Engineer: What surface of the target does the binder cover?

Analyst: Mostly one strand and the loop that follows it, where oily residues sit beside acidic ones and an arginine lies close by. The target is a YicC-like N-terminal domain-containing protein, and the sequence may be only one domain of it. The binder is a nanobody, which reaches the target with three loops: CDR1, CDR2 and CDR3.

Engineer: Here are the two starting sequences, each numbered straight along its chain.
Target: MAQSTRDQSGTLEVEGETYVWELRRQPRPVAGGGWEGVAVSLRHQDFKREAIVQFPPPLRPNGRPDVEKQKVDLDAVRNAVTAAIEAGWDPASRGKAVVFDVDAEGR
Starting binder: QVQLVESGGGLVQAGGSLRLSCAASGSDLRNRARGWYRQAPGKQRELVAAIYGGGSTYYADSVKGRFTLSRDNAKNTVYLQMNSLKPEDTAVYYCNVGGGTGYWGQGTQVTVSS

Analyst: Structures and outcomes here are both computed: every change in binding is a prediction, and none has been measured. In the starting model, CDR1 and CDR2 line up along target residues V99 to D103, with D101 at the center. Binder N31, A33 and G53 all hydrogen-bond to D101 through their backbones, and R32 forms a salt bridge with it. S56 reaches D103 and R107, while T101 in CDR3 touches V30 and E36.

Engineer: The first candidate joins two CDR1 replacements, R32→W + A33→H. R32 holds the salt bridge to target D101 and also contacts V99. A33 sits against D101 and bonds to it through its backbone. Is the pair predicted to strengthen or weaken binding?

Analyst: Predicted to weaken it, by a large margin, so the starting design remains the running best. The model finds no dependable placement for this candidate, so there are no new contacts to describe. A likely factor is that tryptophan has no positive charge to offer D101, but the pair can't be split into separate effects.

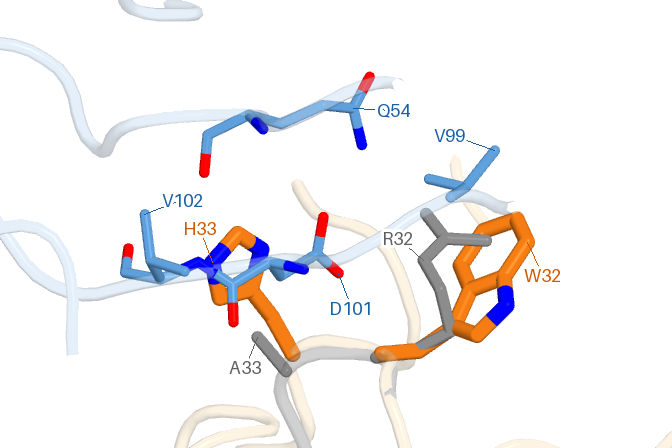
R32→W + A33→H laid onto the earlier design's pose, with the old side chains in gray, the new ones in orange and target residues Q54, V99, D101 and V102 in blue. Each close-up shows one of several predicted models, with close polar atoms joined by dashes; the text counts only contacts that most of the models share.

Engineer: Next, G53→A + T101→Y. G53, in CDR2, gives only a backbone hydrogen bond to target D101. T101, in CDR3, contacts V30 and E36 and hydrogen-bonds to E36. Verdict?

Analyst: Neutral, as predicted; the running best stays as it is. A53 keeps the backbone bond to D101 and adds contact with F100. Y101 rests on E36 and Q54, but loses V30 and the hydrogen bond to E36. Perhaps these gains and losses offset each other, though the pair doesn't show what either replacement does alone.

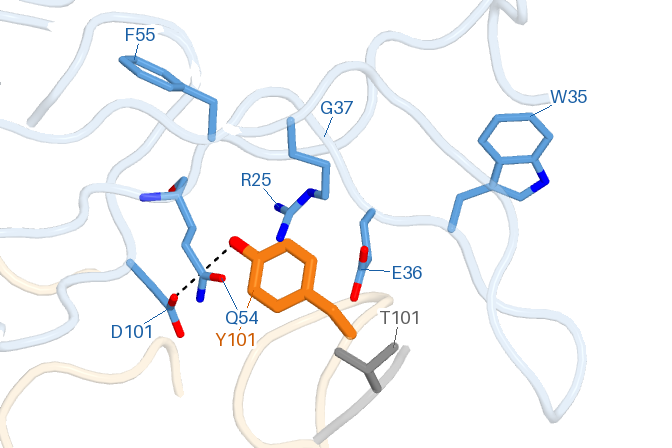
T101→Y beside target residues R25, W35, E36, G37, Q54, F55 and D101.

Engineer: Now a single replacement in CDR2, Y52→S. The tyrosine lies across target D101, V102 and D103. Does serine favor or disfavor binding?

Analyst: It is predicted to disfavor binding strongly, and the candidate is dropped. The model no longer settles on a reliable pose. The probable reason is size: serine is far too small to cover the surface that the tyrosine ring covers.

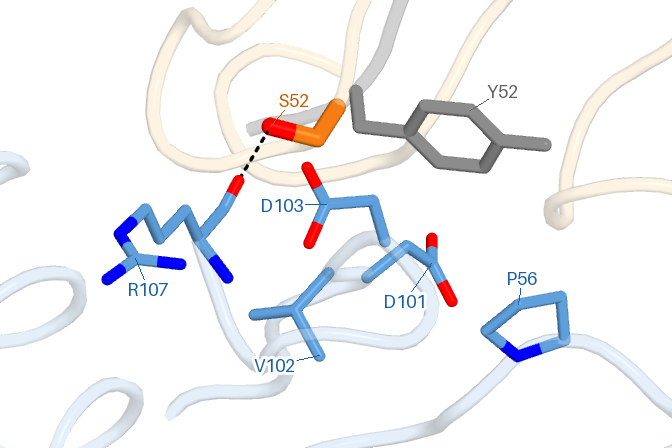
Y52→S beside target residues P56, D101, V102, D103 and R107.

Engineer: A33→N + S56→H comes next. A33 has its backbone bond and close contact with target D101. S56, in CDR2, hydrogen-bonds to D103 and to the backbone of R107. Could this pair boost binding?

Analyst: No, it likely reduces binding, and the predicted drop is large. The running best is unchanged. Again there is no trustworthy pose to read contacts from. Both new side chains are bulkier than the ones they replace, which may crowd a close-fitting surface, but the blame can't be assigned to either one.

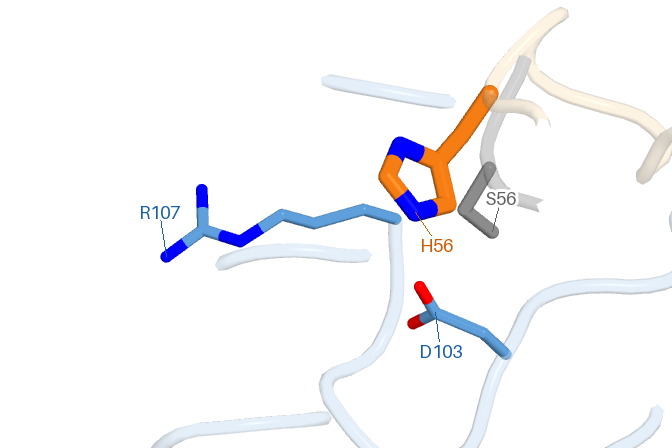
S56→H beside target residues D103 and R107.

Engineer: Position 56 returns with a different partner: Y52→E + S56→L. Y52 covers target D101, V102 and D103, and S56 bonds to D103 and R107. Is this predicted to be the better binder?

Analyst: No, predicted much worse, so it isn't carried forward. The interface can't be modelled with confidence. Glutamate brings a negative charge toward D101 and D103, which are also negative, and leucine can't hydrogen-bond through its side chain. Either could hurt, and this candidate doesn't say which matters more.

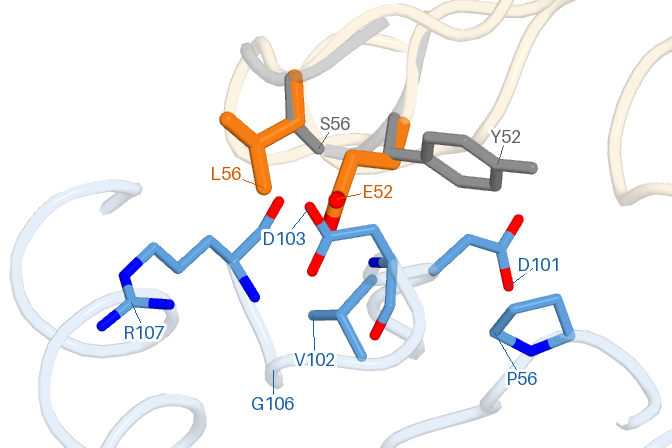
Y52→E + S56→L laid onto the earlier design's pose, beside target residues P56, D101, V102, D103, G106 and R107.

Engineer: R32→N + T101→Q, then. R32 has the salt bridge to target D101 and contact with V99, and T101 touches V30 and E36. Stronger or weaker?

Analyst: Weaker, according to the prediction, and by a wide margin; the running best holds. No firm pose comes out. Asparagine is polar but uncharged, so the salt bridge to D101 can't form. That is a reasonable suspect, although the glutamine was changed at the same time.

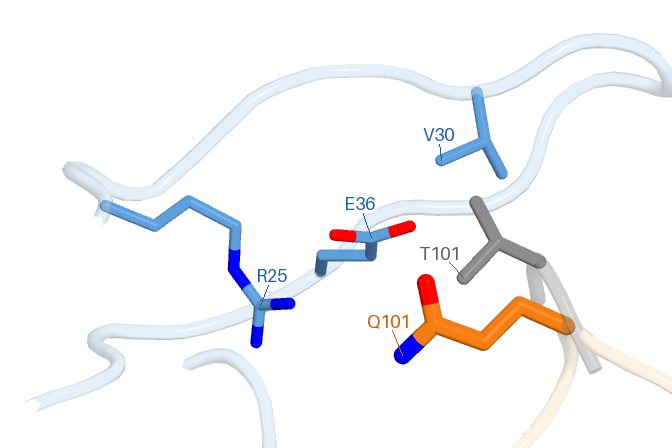
T101→Q laid onto the earlier design's pose, beside target residues R25, V30 and E36.

Engineer: Back to position 52 with Y52→H, which keeps a ring where tyrosine contacts target D101, V102 and D103. Verdict?

Analyst: Detrimental, with a large predicted loss, so tyrosine stays. The model can't place this candidate reliably either. Histidine is aromatic but smaller and more polar than tyrosine, so having a ring is apparently not enough here.

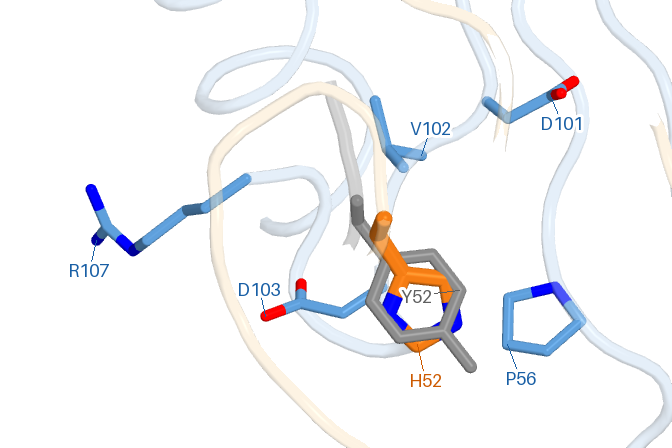
Y52→H beside target residues P56, D101, V102, D103 and R107.

Engineer: Now two neighboring glycines in CDR2, G53→Q + G54→Y. G53 has its backbone bond to target D101, and G54 makes only slight contact with D101 and R107. Does the pair favor binding?

Analyst: It is predicted to disfavor binding, plainly though not drastically, and the running best stays. The new side chains do find partners. Q53 and Y54 both hydrogen-bond to the backbone of A83, and Y54 also bonds to E86 and rests on A83 and R107. In exchange, G53's backbone bond to D101 goes, Y52 loses its contact with D101, and S56 loses its bond to the backbone of R107. The new contacts probably cost too much of the original set.

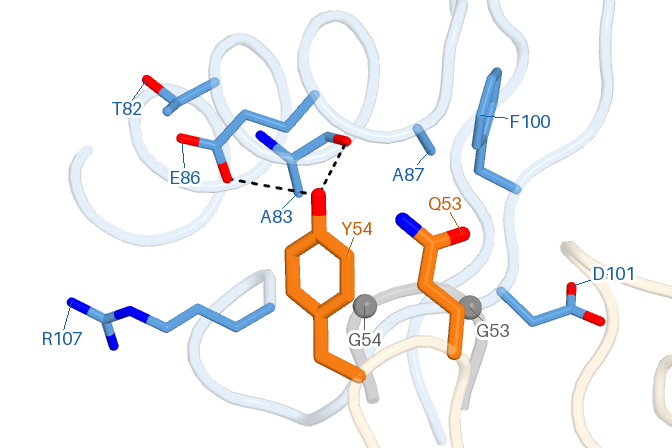
G53→Q + G54→Y beside target residues T82, A83, E86, A87, F100, D101 and R107.

Engineer: On to CDR3 with G99→F. The glycine has no steady contact with the target. Could phenylalanine boost binding?

Analyst: Yes, it likely boosts binding, and the predicted gain is large. This candidate becomes the running best. F99 settles against target Q54, F55, P56, P57 and D101. Elsewhere, S56 gains a backbone-to-backbone bond with R107, and T101 moves its contact from E36 to G34. R32 gives up V99, and Y52 gives up D101. The likely reason is that a large, oily aromatic ring suits a patch containing a phenylalanine and two prolines.

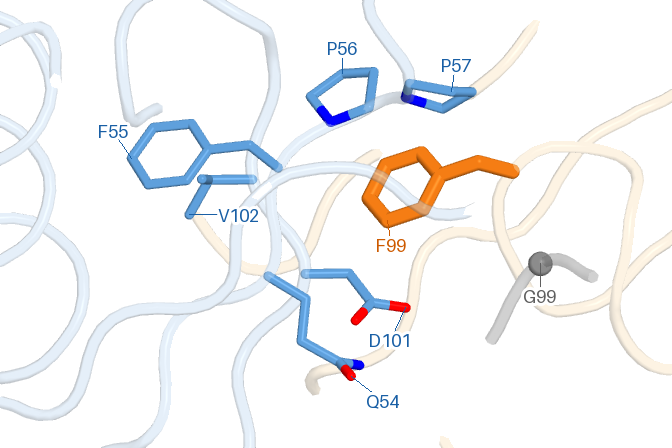
G99→F beside target residues Q54, F55, P56, P57, D101 and V102.

Engineer: The same position again, now from the new running best: F99→N. The phenylalanine touches target Q54, F55, P56, P57 and D101. Is asparagine the better binder?

Analyst: No, predicted worse, by a plain margin, so F99 is kept. N99 only grazes the same residues, plus V102. R32 regains contact with V99, while T101 loses G34. Asparagine is smaller and polar, so it probably covers the oily patch poorly.

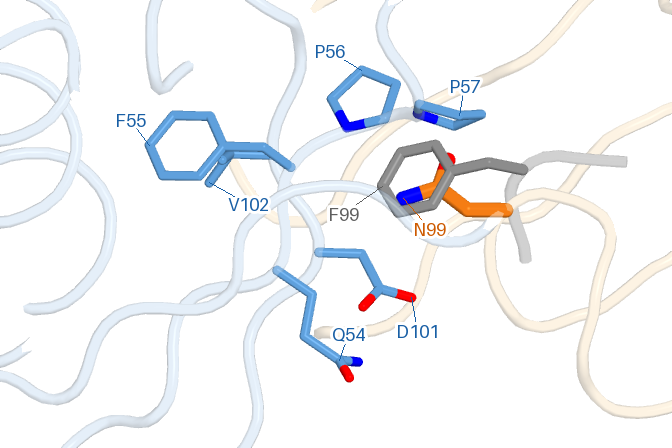
F99→N beside target residues Q54, F55, P56, P57, D101 and V102.

Engineer: Y52→P + F99→L changes two contact residues together. In the running best, Y52 touches target V102 and D103, and F99 covers the patch from Q54 to P57 along with D101. Stronger or weaker?

Analyst: Predicted to weaken binding greatly, and the running best stands. There is no reliable pose to interpret. Both replacements remove an aromatic ring, which may be the common problem, but leucine at 99 isn't tested alone here.

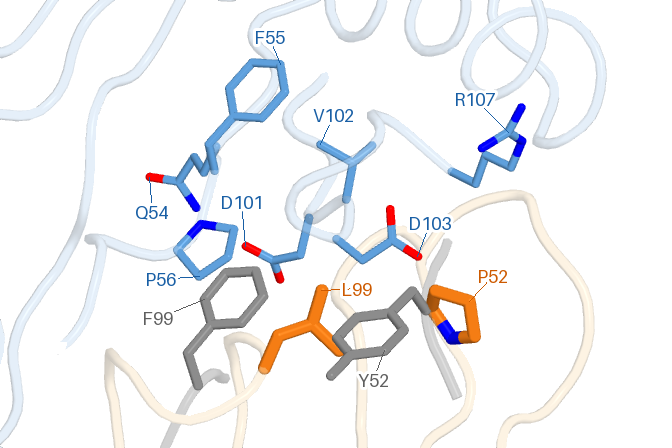
Y52→P + F99→L beside target residues Q54, F55, P56, D101, V102, D103 and R107.

Engineer: G53→D is next. The glycine still offers only its backbone bond to target D101. Verdict?

Analyst: Detrimental, with a large predicted loss, so G53 remains. D53 keeps the backbone bond, and R32 regains V99, but S56 loses its backbone-to-backbone bond with R107 and its contact there. The likely problem is charge, since the new aspartate sits close to the target's own D101.

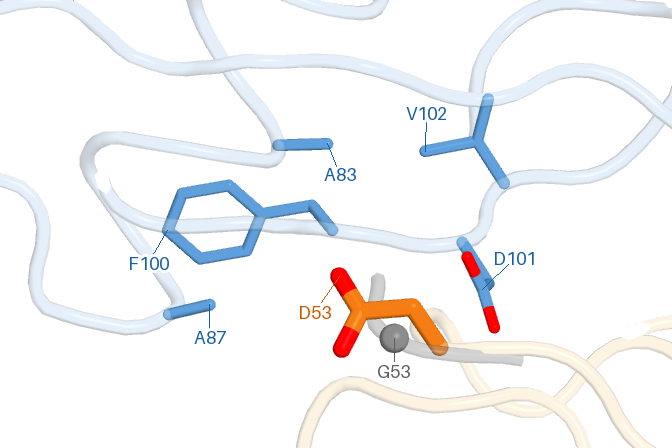
G53→D beside target residues A83, A87, F100, D101 and V102.

Engineer: Alanine comes back at that position in L29→I + G53→A. L29, in CDR1, has no steady contact with the target, and G53 has its backbone bond to D101. Does the pair favor binding?

Analyst: It is predicted to favor binding, by a plain margin, and it becomes the running best. I29 still makes no steady contact. A53 keeps the bond to D101 and adds contact with F100, while S56 loses its backbone-to-backbone bond with R107. A small nonpolar side chain beside F100 may help, but the isoleucine could also contribute, and the two aren't separated.

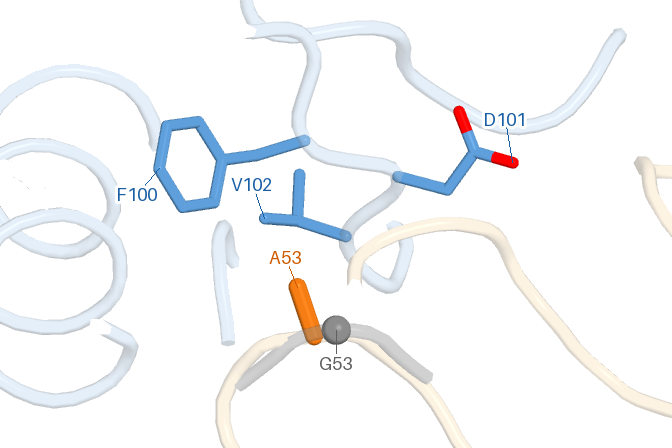
G53→A beside target residues F100, D101 and V102.

Engineer: Y52→E now stands alone, without a change at 56. Tyrosine touches target V102 and D103. Could glutamate boost binding?

Analyst: No, it likely reduces binding, again by a large amount, so the running best is unchanged. No dependable pose emerges. This suggests that glutamate at 52 is enough to spoil the predicted interface by itself, probably because its charge matches that of D103. What S56→L does alone remains unknown.

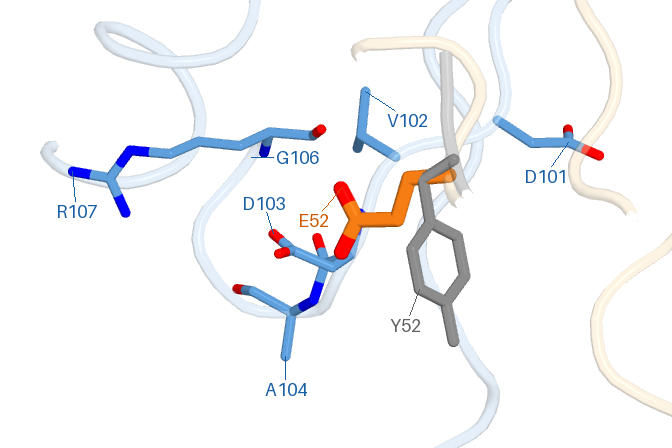
Y52→E laid onto the earlier design's pose, beside target residues D101, V102, D103, A104, G106 and R107.

Engineer: In CDR1, N31→G. The asparagine touches target F100 and bonds to D101, backbone to backbone. Is glycine the better binder?

Analyst: Yes, predicted better, by a plain margin, and it is the new running best. G31 keeps the backbone bond to D101 but loses the contact with F100. The listed contacts don't explain the gain: one is lost and none is added.

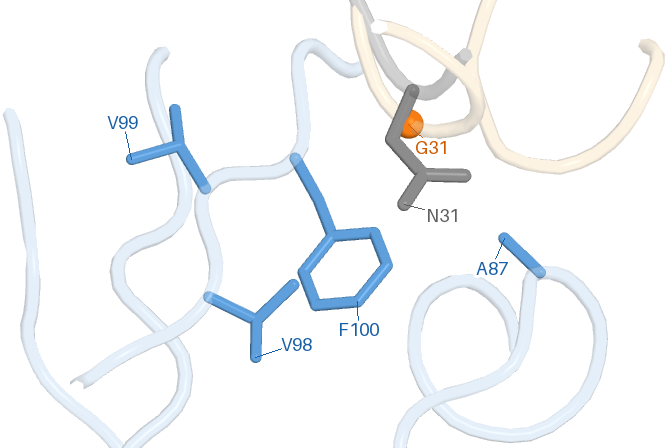
N31→G beside target residues A87, V98, V99 and F100.

Engineer: A53→I enlarges the side chain at 53. Alanine touches target F100 and keeps the backbone bond to D101. Stronger or weaker?

Analyst: Predicted to weaken binding by a large margin, so A53 stays. I53 keeps the backbone bond and touches more of the target: A83, F100, D101 and V102. Yet S56 loses contact with R107, F99 loses P57 and T101 loses G34. The added bulk probably disturbs the fit around it.

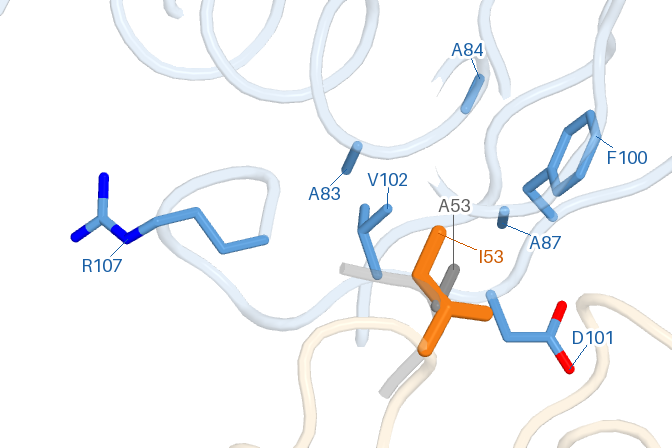
A53→I beside target residues A83, A84, A87, F100, D101, V102 and R107.

Engineer: Which design finishes as the overall best?

Analyst: The one carrying L29→I, N31→G, G53→A and G99→F, predicted to bind far better than the starting design.
Final binder: QVQLVESGGGLVQAGGSLRLSCAASGSDIRGRARGWYRQAPGKQRELVAAIYAGGSTYYADSVKGRFTLSRDNAKNTVYLQMNSLKPEDTAVYYCNVGFGTGYWGQGTQVTVSS

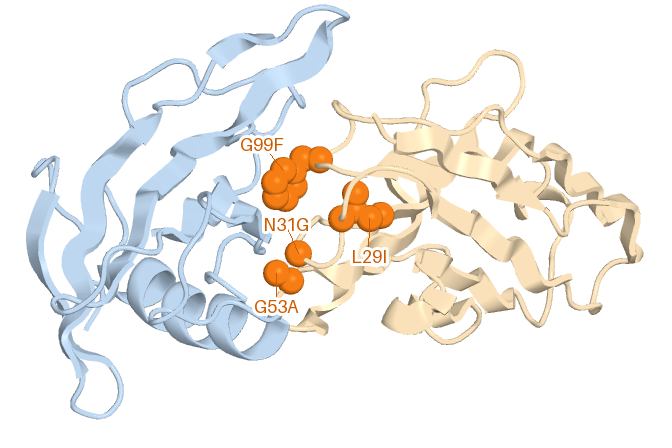
The whole final complex, with the target in pale blue, the binder in pale orange and the side chains that differ from the start as orange spheres.

Engineer: What does this target want from a binder?

Analyst: The predictions favor a large aromatic side chain at 99, where phenylalanine covers Q54, F55, P56 and P57. Asparagine is weaker there, and leucine is unproven because it was tried only alongside Y52→P. At 52 they favor tyrosine: serine, histidine and glutamate each fail alone.

Position 53 wants to stay small. Alanine appears in one neutral pair and one improved pair, while aspartate and isoleucine each bring a large predicted loss. At 31, glycine is preferred to asparagine, and its backbone bond to D101 is enough.

Engineer: And the positions that only changed in pairs?

Analyst: Keep them, with less certainty. R32 pairs its positive charge with D101, A33 is small and close to the same residue, and S56 bonds to D103 and R107. Every candidate that altered one of them is predicted far worse, but always with a second replacement. T101 is less clear: tyrosine there came with a neutral result, and glutamine with a poor one that also involved R32.

Engineer: What should be avoided?

Analyst: Negative charge at 52 or 53, facing the target's acidic D101 and D103, and bulk at 53. It is also unwise to judge by the number of contacts alone, since A53→I gains several around its own side chain and is still predicted to bind far worse.